# A nanobody against a Microbacterium GIY-YIG nuclease family protein

The target is a GIY-YIG nuclease family protein from Microbacterium.

Target sequence: MPYTYMLRCSDGTLYVGSTVDLDRRLAQHQAGEGAAYTKRRRPVELFWAGEFERIDEAFAWEKRLQGWSHAKREAFAAGGLDAVVGWSARQRRLDRAPVDDRDEREETG

Starting nanobody (VHH) sequence: QVQLQESGGGLVQAGGSLRLSCAASGYISGIILTGWYRQAPGKEREFVAAITRSGNTTYADSVKGRFTISRDNAKNTVYLQMNSLKPEDTAVYYCAALDVRIGGSQRYWGQGTQVTVSS

This is the structural model for those sequences.
Amino acid sequence: MPYTYMLRCSDGTLYVGSTVDLDRRLAQHQAGEGAAYTKRRRPVELFWAGEFERIDEAFAWEKRLQGWSHAKREAFAAGGLDAVVGWSARQRRLDRAPVDDRDEREETG
Amino acid sequence: QVQLQESGGGLVQAGGSLRLSCAASGYISGIILTGWYRQAPGKEREFVAAITRSGNTTYADSVKGRFTISRDNAKNTVYLQMNSLKPEDTAVYYCAALDVRIGGSQRYWGQGTQVTVSS
């Protein structure tokens, strides 16, 4: 069964991968036999996973998630695709809103 | 639909032990991972330990050697044996289960059980 998955690393970052055998792949990561990134950031925790019918679907999702920021990966894991609709536009507004603008936005709210 | 019920929390002196239980009910066939998290007042929830469906275990560095996670499949229950407790272990402990389906997963949480370690 193909999976796309995210691991929470010991430094708080999210590692993204895909596999046809999730239990075996998790054991490899925890043993330091998975990837250089996770080997140095153990213990790792399975944070999110999704089943797919085909490995090319799982790989496409791996590539998509790998292109996302840590914050966007977090939002997706918590609320699915709905949580990331318009993500980039929301983040641009937050980045442009200093503390005073944020307070005014909450009041008009 | 998964319901998780924690039990076994309480007040204990430093150096003592507690055993937490997490009983799962509902549609549990998609659960591939069950674990424990804890949250102290004013802090973010942190990972403690997890066990996979195949029995593989993972521990946070702060609890290795002191805590043991295990499973009783007949009771659909996961346990956290906590030994050599320290005041720093004081927190609300939450059970969580990861249910995996086509296209994604959902994490279910229990309501939490308070563990208080007095010095």
């Amino acid at each position: 069964m193909p999976y796309t998955y995210m691991l929470r690393c010991s430094d708080g970052t999210l590692y993204v991968g895909s596999t046809v055998d999730l239990d075996r792949r998790l054991a490899q990561h925890q043993a330091g036999e998975g990837a250089a990134y996770t080997k140095r950031r153990r213990p790792v925790e399975l944070f999110w996973a999704g089943e797919f019918e085909r490995i090319d679907e799982a790989f496409a999702w791996e590539k998509r998630l790998q292109g996302w920021s840590h914050a966007k990966r977090e939002a997706f894991a918590a609320g699915g695709l709905d949580a990331v609709v318009g993500w980039s536009a929301r983040q641009r507004r937050l980045d442009r809103a200093p503390v005073d603008d944020r307070d005014e936005r909450e009041e008009t709210g | 639909q998964v319901q998780l019920q924690e039990s076994g929390g309480g007040l204990v002196q430093a150096g003592g032990s507690l055993r937490l239980s997490c009983a799962a009910s509902g549609y549990i066939s998609g659960i591939i991972l069950t674990g424990w998290y804890r949250q102290a007042p004013g802090k973010e929830r942190e990972f403690v330990a997890a066990i996979t469906r195949s029995g593989n275990t993972t521990y946070a560095d702060s609890v290795k050697g002191r805590f043991t996670i295990s499973r009783d499949n007949a009771k659909n229950t996961v346990y956290l044996q906590m030994n050599s407790l320290k005041p720093e272990d004081t927190a609300v402990y939450y059970c969580a289960a990861l249910d995996v389906r086509i296209g994604g997963s959902q994490r279910y949480w229990g309501q939490g059980t308070q563990v208080t370690v007095s010095s």

All structures and binding outcomes described here are computed predictions, not measurements.

## CDR3 along the target's strands

The first mutant of the nanobody combines Thr57Arg in CDR2 with Gly104Gln and Ser105Phe in CDR3. It is predicted to bind far worse than the starting design, which remains the template, the best design so far and the parent of the next mutant. In the template, binder Ser105 pairs its backbone with that of target Ala49, in a strand, and rests against the same residue. Binder Gly104 skims the target from Trp48 to Glu51, while Thr57 has no lasting contact. Larger side chains at 104 and 105 may hold the loop off the strand, but the mutant cannot be placed reliably and no single substitution can be blamed.

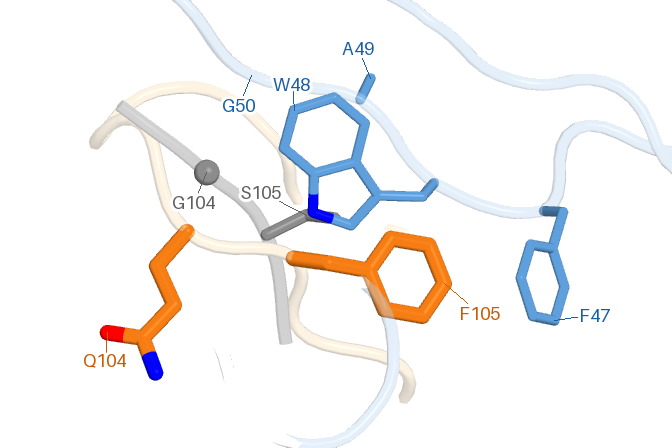
Ser105Phe and Gly104Gln beside target Phe47, Trp48, Ala49 and Gly50, with old side chains in gray, new ones in orange and target residues in blue. Here and below, any dashes link polar atoms that lie close in one sampled model; the description keeps to bonds found in a majority of the models.

With Ile102Arg, also in CDR3, predicted affinity is higher. The isoleucine lies against target Glu51, offering only hydrocarbon to an acidic patch that also includes Glu53 and Glu57. Arginine is longer and positively charged, and it forms a salt bridge with Glu57, the likely source of the gain. In CDR2, binder Asn56 also acquires a hydrogen bond to the backbone of target Asp23. This mutant becomes the template.

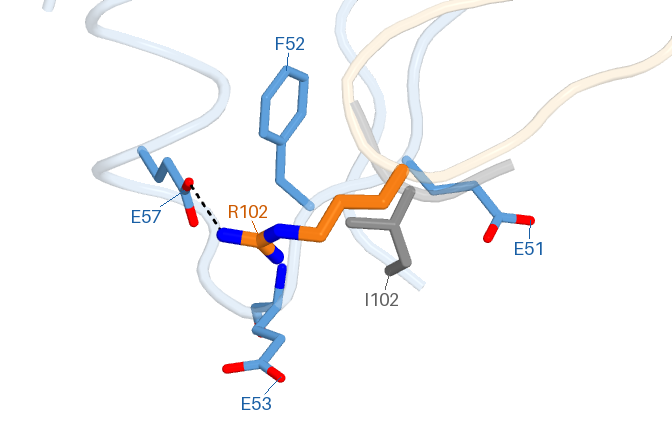
Ile102Arg with target Glu51, Phe52, Glu53 and Glu57.

Arg107Leu, near the end of CDR3, is predicted to be strongly deleterious and is not kept. In the template, the arginine hydrogen-bonds to the backbone of target Leu46 and Phe47. A leucine side chain cannot donate hydrogen bonds, and the mutant has no dependable binding pose. This suggests that the arginine helps fasten the loop to the strand.

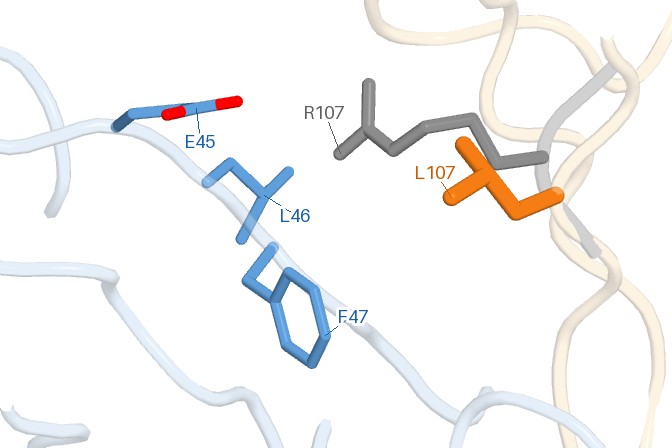
Arg107Leu with target Glu45, Leu46 and Phe47.

## CDR1 and CDR2 beside the Asp23 helix

Ile32Thr in CDR1 is made together with Ser54Arg and Thr58Arg in CDR2, and the modelled interface deteriorates. Binder Ile32 sits against target Leu46, whereas the smaller, more polar threonine only grazes Leu22. Position 54 trades hydrogen bonding and packing with target Asp23 for a salt bridge with Asp21. Position 58 still touches target Gln30 but no longer hydrogen-bonds to it.

Elsewhere, binder Phe47, Asn56 and Leu98 lose their contacts with target Glu45, Asp23 and Trp48, respectively. The new salt bridge apparently cannot repay these scattered losses, and the template is unchanged.

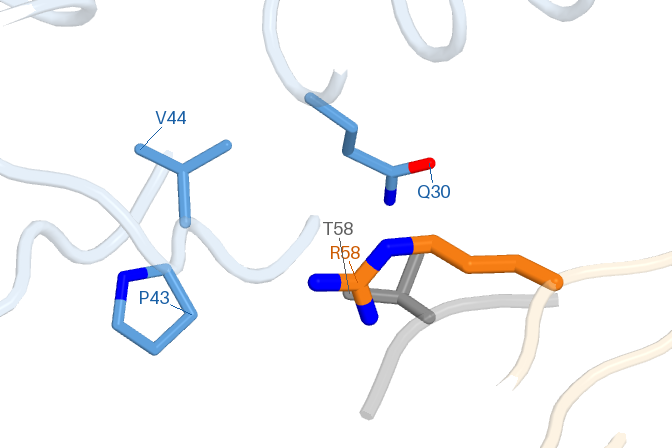
Thr58Arg with target Gln30, Pro43 and Val44.

A mutant pairing Ile32Phe with Thr58Asn is predicted to bind better. The phenylalanine keeps the contact with target Leu46 and extends to Leu22 and Asp23, so its broad ring spans strand and helix. Binder Asn58 stays against target Gln30 but directs its hydrogen bonding to the backbone of Val44 instead.

Nearby, binder Leu33 settles against target Leu46 and binder Thr52 against Asp23. Binder Asn56 shifts from the backbone of Asp23 to its side chain, while Leu98 loses touch with target Trp48. Fuller packing and the new backbone bond could each contribute, and both substitutions enter the template.

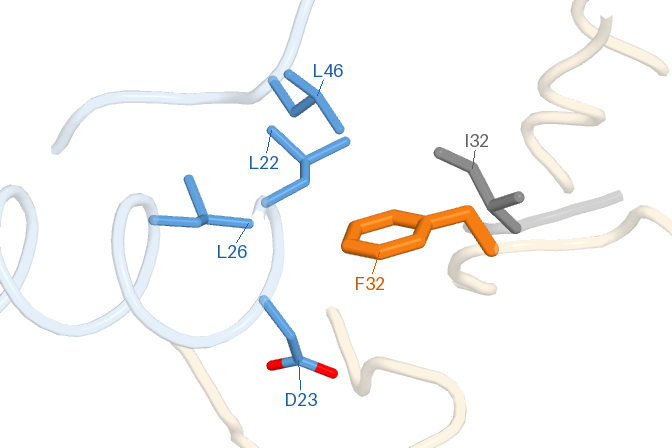
Ile32Phe with target Leu22, Asp23, Leu26 and Leu46.

## Packing and hydrogen bonds on strand and helix

Leu33Met in CDR1 and Val100Lys in CDR3 are together predicted to be very harmful, and neither is retained. In the template, Leu33 meets target Leu46, and Val100 nestles against target Tyr3, Ala49 and Gly50. A long, charged lysine seems ill suited to a site filled by a compact nonpolar group. The mutant's position on the target is too uncertain to confirm this, and the methionine may share responsibility.

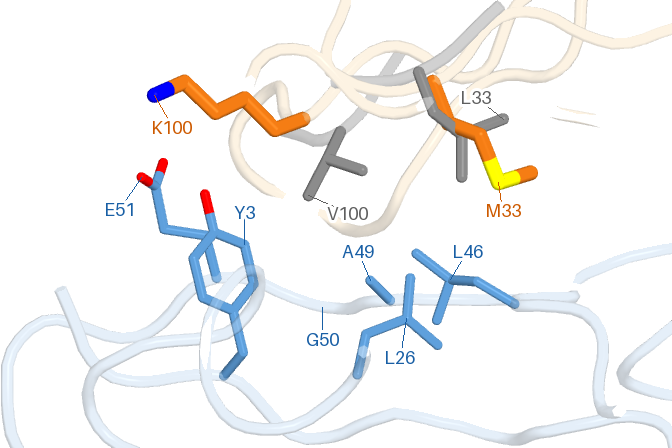
Val100Lys and Leu33Met with target Tyr3, Leu26, Leu46, Ala49, Gly50 and Glu51.

For Ser105Pro alone, predicted affinity is far lower. Proline has neither a backbone NH nor a hydroxyl, and serine's hydrogen bonding to target Ala49 gives way to packing against Trp48, Phe76 and Gly80. The effect travels along CDR3: binder Arg101 and Gly103 lose their backbone pairing with target Glu51, and Val100 takes it up. Binder Leu98 regains target Trp48, but extra packing appears to be a poor replacement for the original strand pairing. The template keeps its serine.

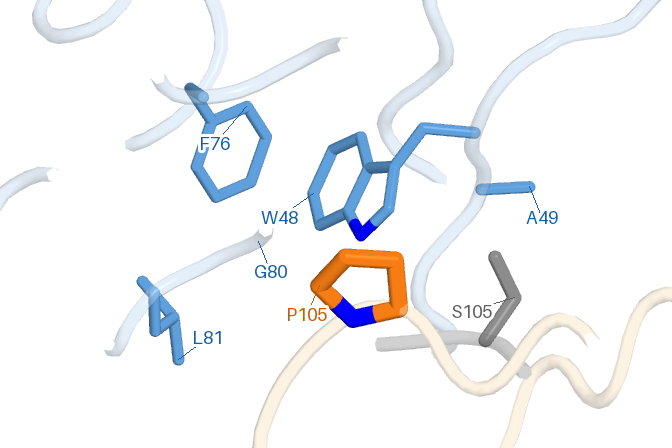
Ser105Pro with target Trp48, Ala49, Phe76, Gly80 and Leu81.

The CDR2 mutant carrying Thr52Lys and Ser54Lys is predicted to bind much worse and is set aside. In the template, Thr52, Ser54 and Asn56 all hydrogen-bond to target Asp23. Lys54 does form a salt bridge with that aspartate, but Lys52 lies against target Leu26 instead, and the bond from Asn56 disappears. Although lysine complements its charge, Asp23 seems better served by a close ring of short polar groups.

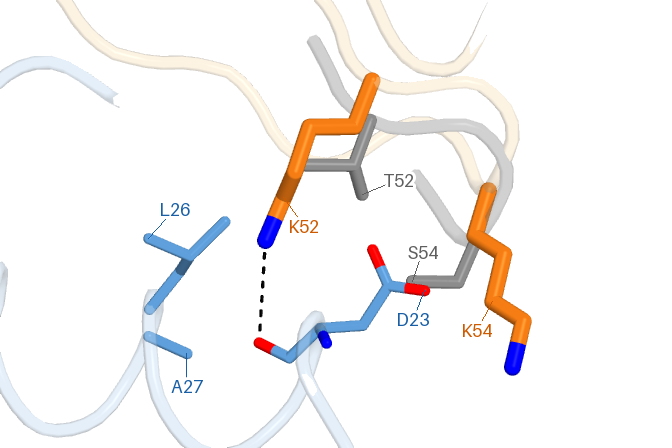
Thr52Lys and Ser54Lys with target Asp23, Leu26 and Ala27.

When Phe32Gln in CDR1 accompanies Val100Tyr in CDR3, the modelled interface deteriorates sharply, so the template stands. No trustworthy pose emerges, and the explanation rests on the old contacts. Glutamine would offer less nonpolar surface to target Leu22 and Leu46, and tyrosine may be too large for valine's place against target Tyr3, Ala49 and Gly50. Either could account for the result.

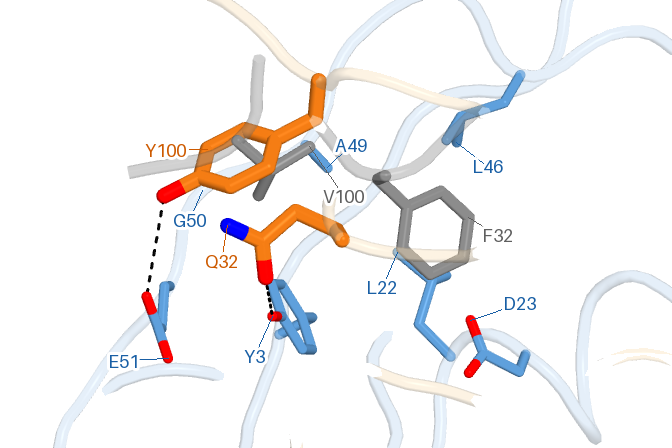
Val100Tyr and Phe32Gln with target Tyr3, Leu22, Asp23, Leu46 and Ala49 through Glu51.

## Around Glu51 and the rim of the interface

Ser54Gly in CDR2, combined with Arg101Tyr and Gln106Thr in CDR3, is predicted to be beneficial. Binder Gly54 uses its backbone to maintain the hydrogen bond that serine makes to target Asp23. Tyr101 pairs with the backbone of target Glu51 just as arginine does, and neither residue at 106 engages the target consistently. These nearly unchanged contacts do not explain the gain. All three substitutions pass into the template.

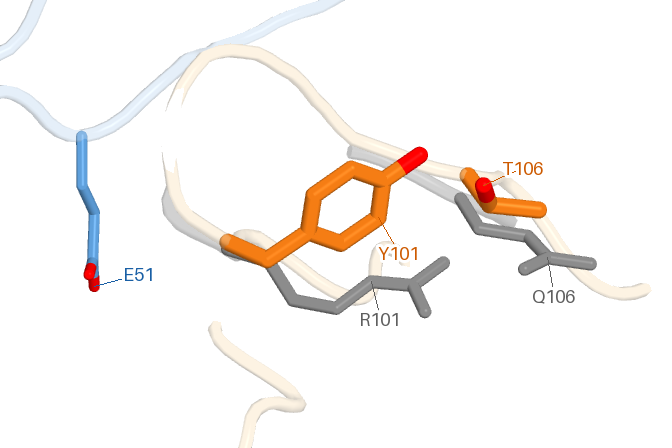
Arg101Tyr and Gln106Thr with target Glu51.

Predicted affinity for the CDR3 pair Arg102Phe and Gly104Leu is much lower. Binder Phe102 lies against target Phe52 and Glu53, but the salt bridge to Glu57 is gone. Leu104 makes only glancing contact despite its bulk, and binder Tyr101 loses its backbone pairing with target Glu51.

Binder Asn58 gains a hydrogen bond to target Gln30, and binder Asp61 and Leu98 reach target Pro43 and Trp48, respectively. The lost charge and strand pairing probably outweigh these additions, and the mutant is dropped.

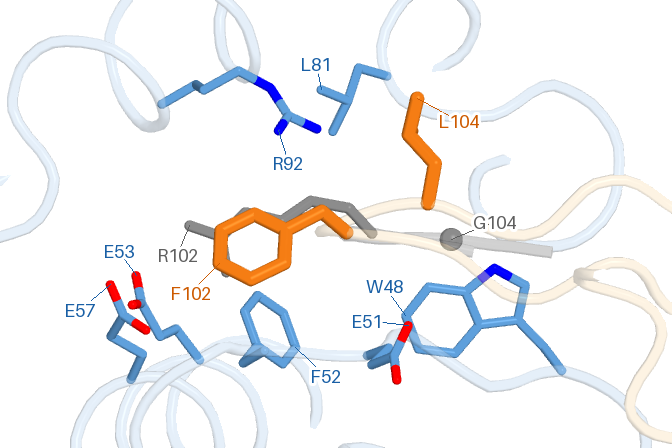
Arg102Phe and Gly104Leu with target residues including Trp48, Glu51, Phe52, Glu53 and Glu57.

Ile31Val in CDR1 with Asp99Glu in CDR3 is predicted to be neutral. Neither position has a persistent partner on the target before or after, and each substitution preserves the character of the side chain, which fits the lack of effect. The template retains Ile31 and Asp99.

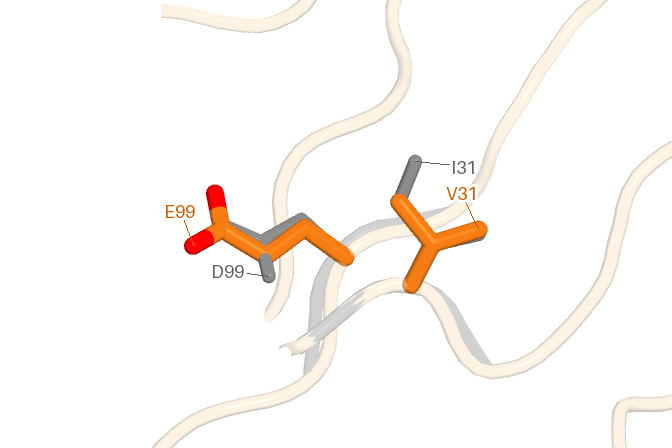
Ile31Val and Asp99Glu, with no target residue near enough to be drawn.

## The binding loops and their seating on the target

The mutant bearing Arg53Tyr and Tyr59Trp in CDR2 and Ser105Ile in CDR3 is predicted to bind far worse. Binder Arg53 and Tyr59 only brush the target, and their replacements find no regular contact. Ile105 leaves the backbone of target Ala49 for Phe52 and Trp61, and the nanobody adopts a different pose. The earlier results at 105 make that substitution the leading suspect, though it is not isolated here. None of the three is carried forward.

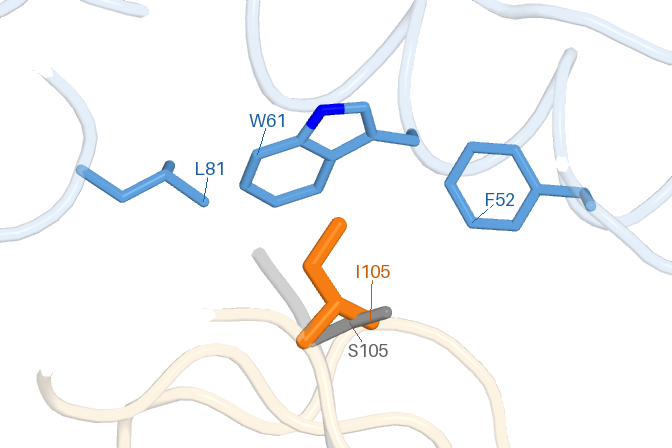
Ser105Ile with target Phe52, Trp61 and Leu81, the old binder being superimposed on the new pose.

With Asn58Phe in CDR2 and Leu98Ser and Gly104Ile in CDR3, the modelled interface deteriorates severely, and the template is again retained. The mutant cannot be positioned with confidence, but each substitution has a plausible cost. Phenylalanine cannot reproduce the asparagine's hydrogen bond to the backbone of target Val44, serine offers little nonpolar surface to target Leu46, and isoleucine adds bulk where the loop runs close to the strand.

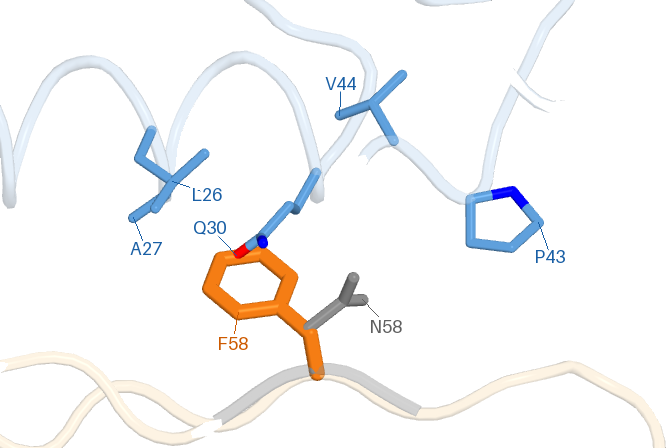
Asn58Phe with target Leu26, Ala27, Gln30, Pro43 and Val44, the mutant being superimposed on the template's pose.

Phe32Lys in CDR1, together with Tyr101Ser and Gly103Thr in CDR3, is predicted to be highly deleterious and is not adopted. Binder Lys32 forms a salt bridge with target Glu51 in place of the ring's packing against Leu22, Asp23 and Leu46. Ser101 preserves its backbone pairing with Glu51, but Thr103 does not, and binder Arg102 parts from target Glu57. Once more, a new ion pair seems insufficient to offset lost packing and polar contacts.

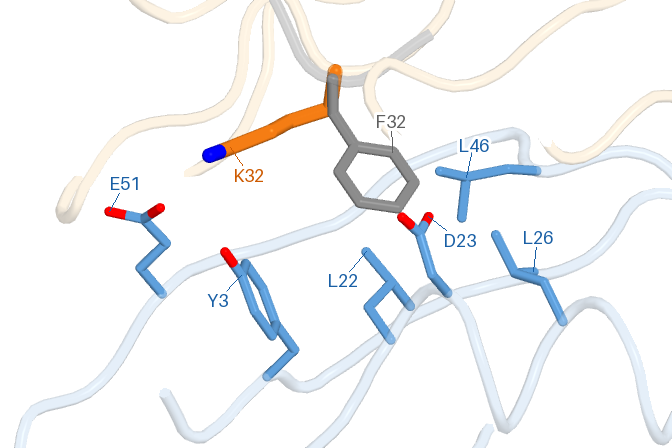
Phe32Lys with target Tyr3, Leu22, Asp23, Leu26, Leu46 and Glu51.

The single substitution Ser105Arg gives far lower predicted affinity, so serine stays. Arginine loses the hydrogen bonding to target Ala49 and finds no stable partner. Binder Val100 slips from target Tyr3, Ala49 and Gly50 onto Glu51, while binder Leu98 picks up target Phe47 and Trp48. Unlike proline, arginine has a backbone NH, so the position probably also needs serine's small size, its hydroxyl or both. The phenylalanine and isoleucine mutants agree with that reading.

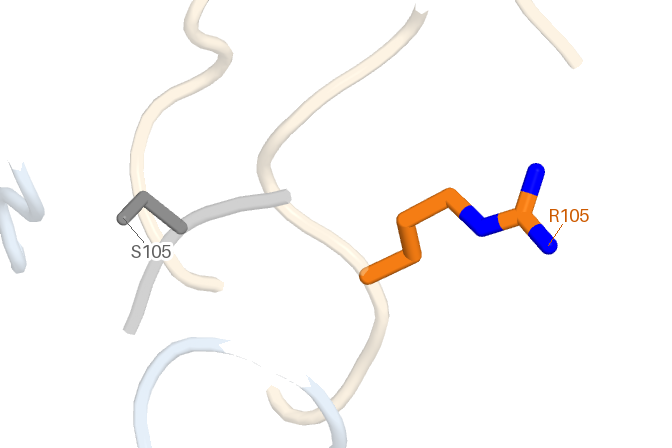
Ser105Arg with the old binder superimposed on the new pose and no target residue near enough to be drawn.

## The interface as a whole

The best design carries Ile32Phe, Ser54Gly, Thr58Asn, Arg101Tyr, Ile102Arg and Gln106Thr. It is predicted to bind far better than the starting nanobody, and its interface is modelled with confidence.

Final sequence: QVQLQESGGGLVQAGGSLRLSCAASGYISGIFLTGWYRQAPGKEREFVAAITRGGNTNYADSVKGRFTISRDNAKNTVYLQMNSLKPEDTAVYYCAALDVYRGGSTRYWGQGTQVTVSS

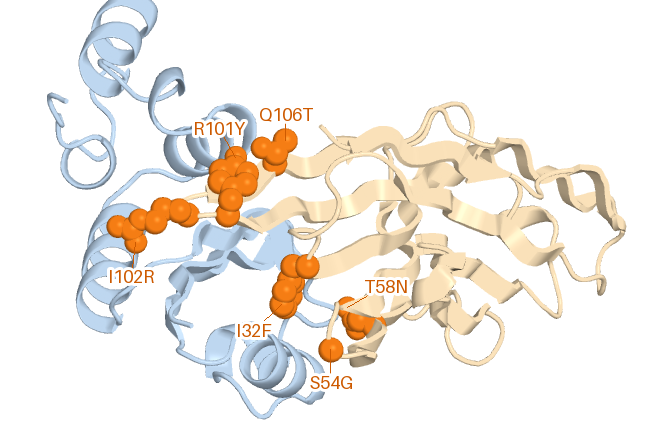
The final complex, with the target in pale blue, the binder in pale orange and the side chains that differ from the start as orange spheres.

The predictions favor a binder whose CDR3 pairs backbone to backbone with the target's strand, through positions 101 and 103 at Glu51 and position 105 at Ala49. Single substitutions give the clearest evidence on side chains: a small serine at 105, an arginine at 107 to bond with the backbone of target Leu46 and Phe47, and an arginine at 102 to reach target Glu57. Position 101 keeps its pairing with varied side chains. Glycine looks safest at 103 and 104, although these are changed only in combination with other positions.

Around this core, the combined mutants point to an aromatic ring at binder position 32, leucines at 33 and 98 against target Leu46, and a compact valine at 100. In CDR2, the favored residues are small or polar, with Thr52, Gly54 and Asn56 surrounding target Asp23 and Asn58 reaching the backbone of target Val44. The binder's framework residues Tyr37 and Phe47 contact target Glu45 but remain untested.

The predictions disfavor proline or bulk at 105, polar or charged replacements at the nonpolar contacts, and salt bridges gained at the expense of existing packing and hydrogen bonds.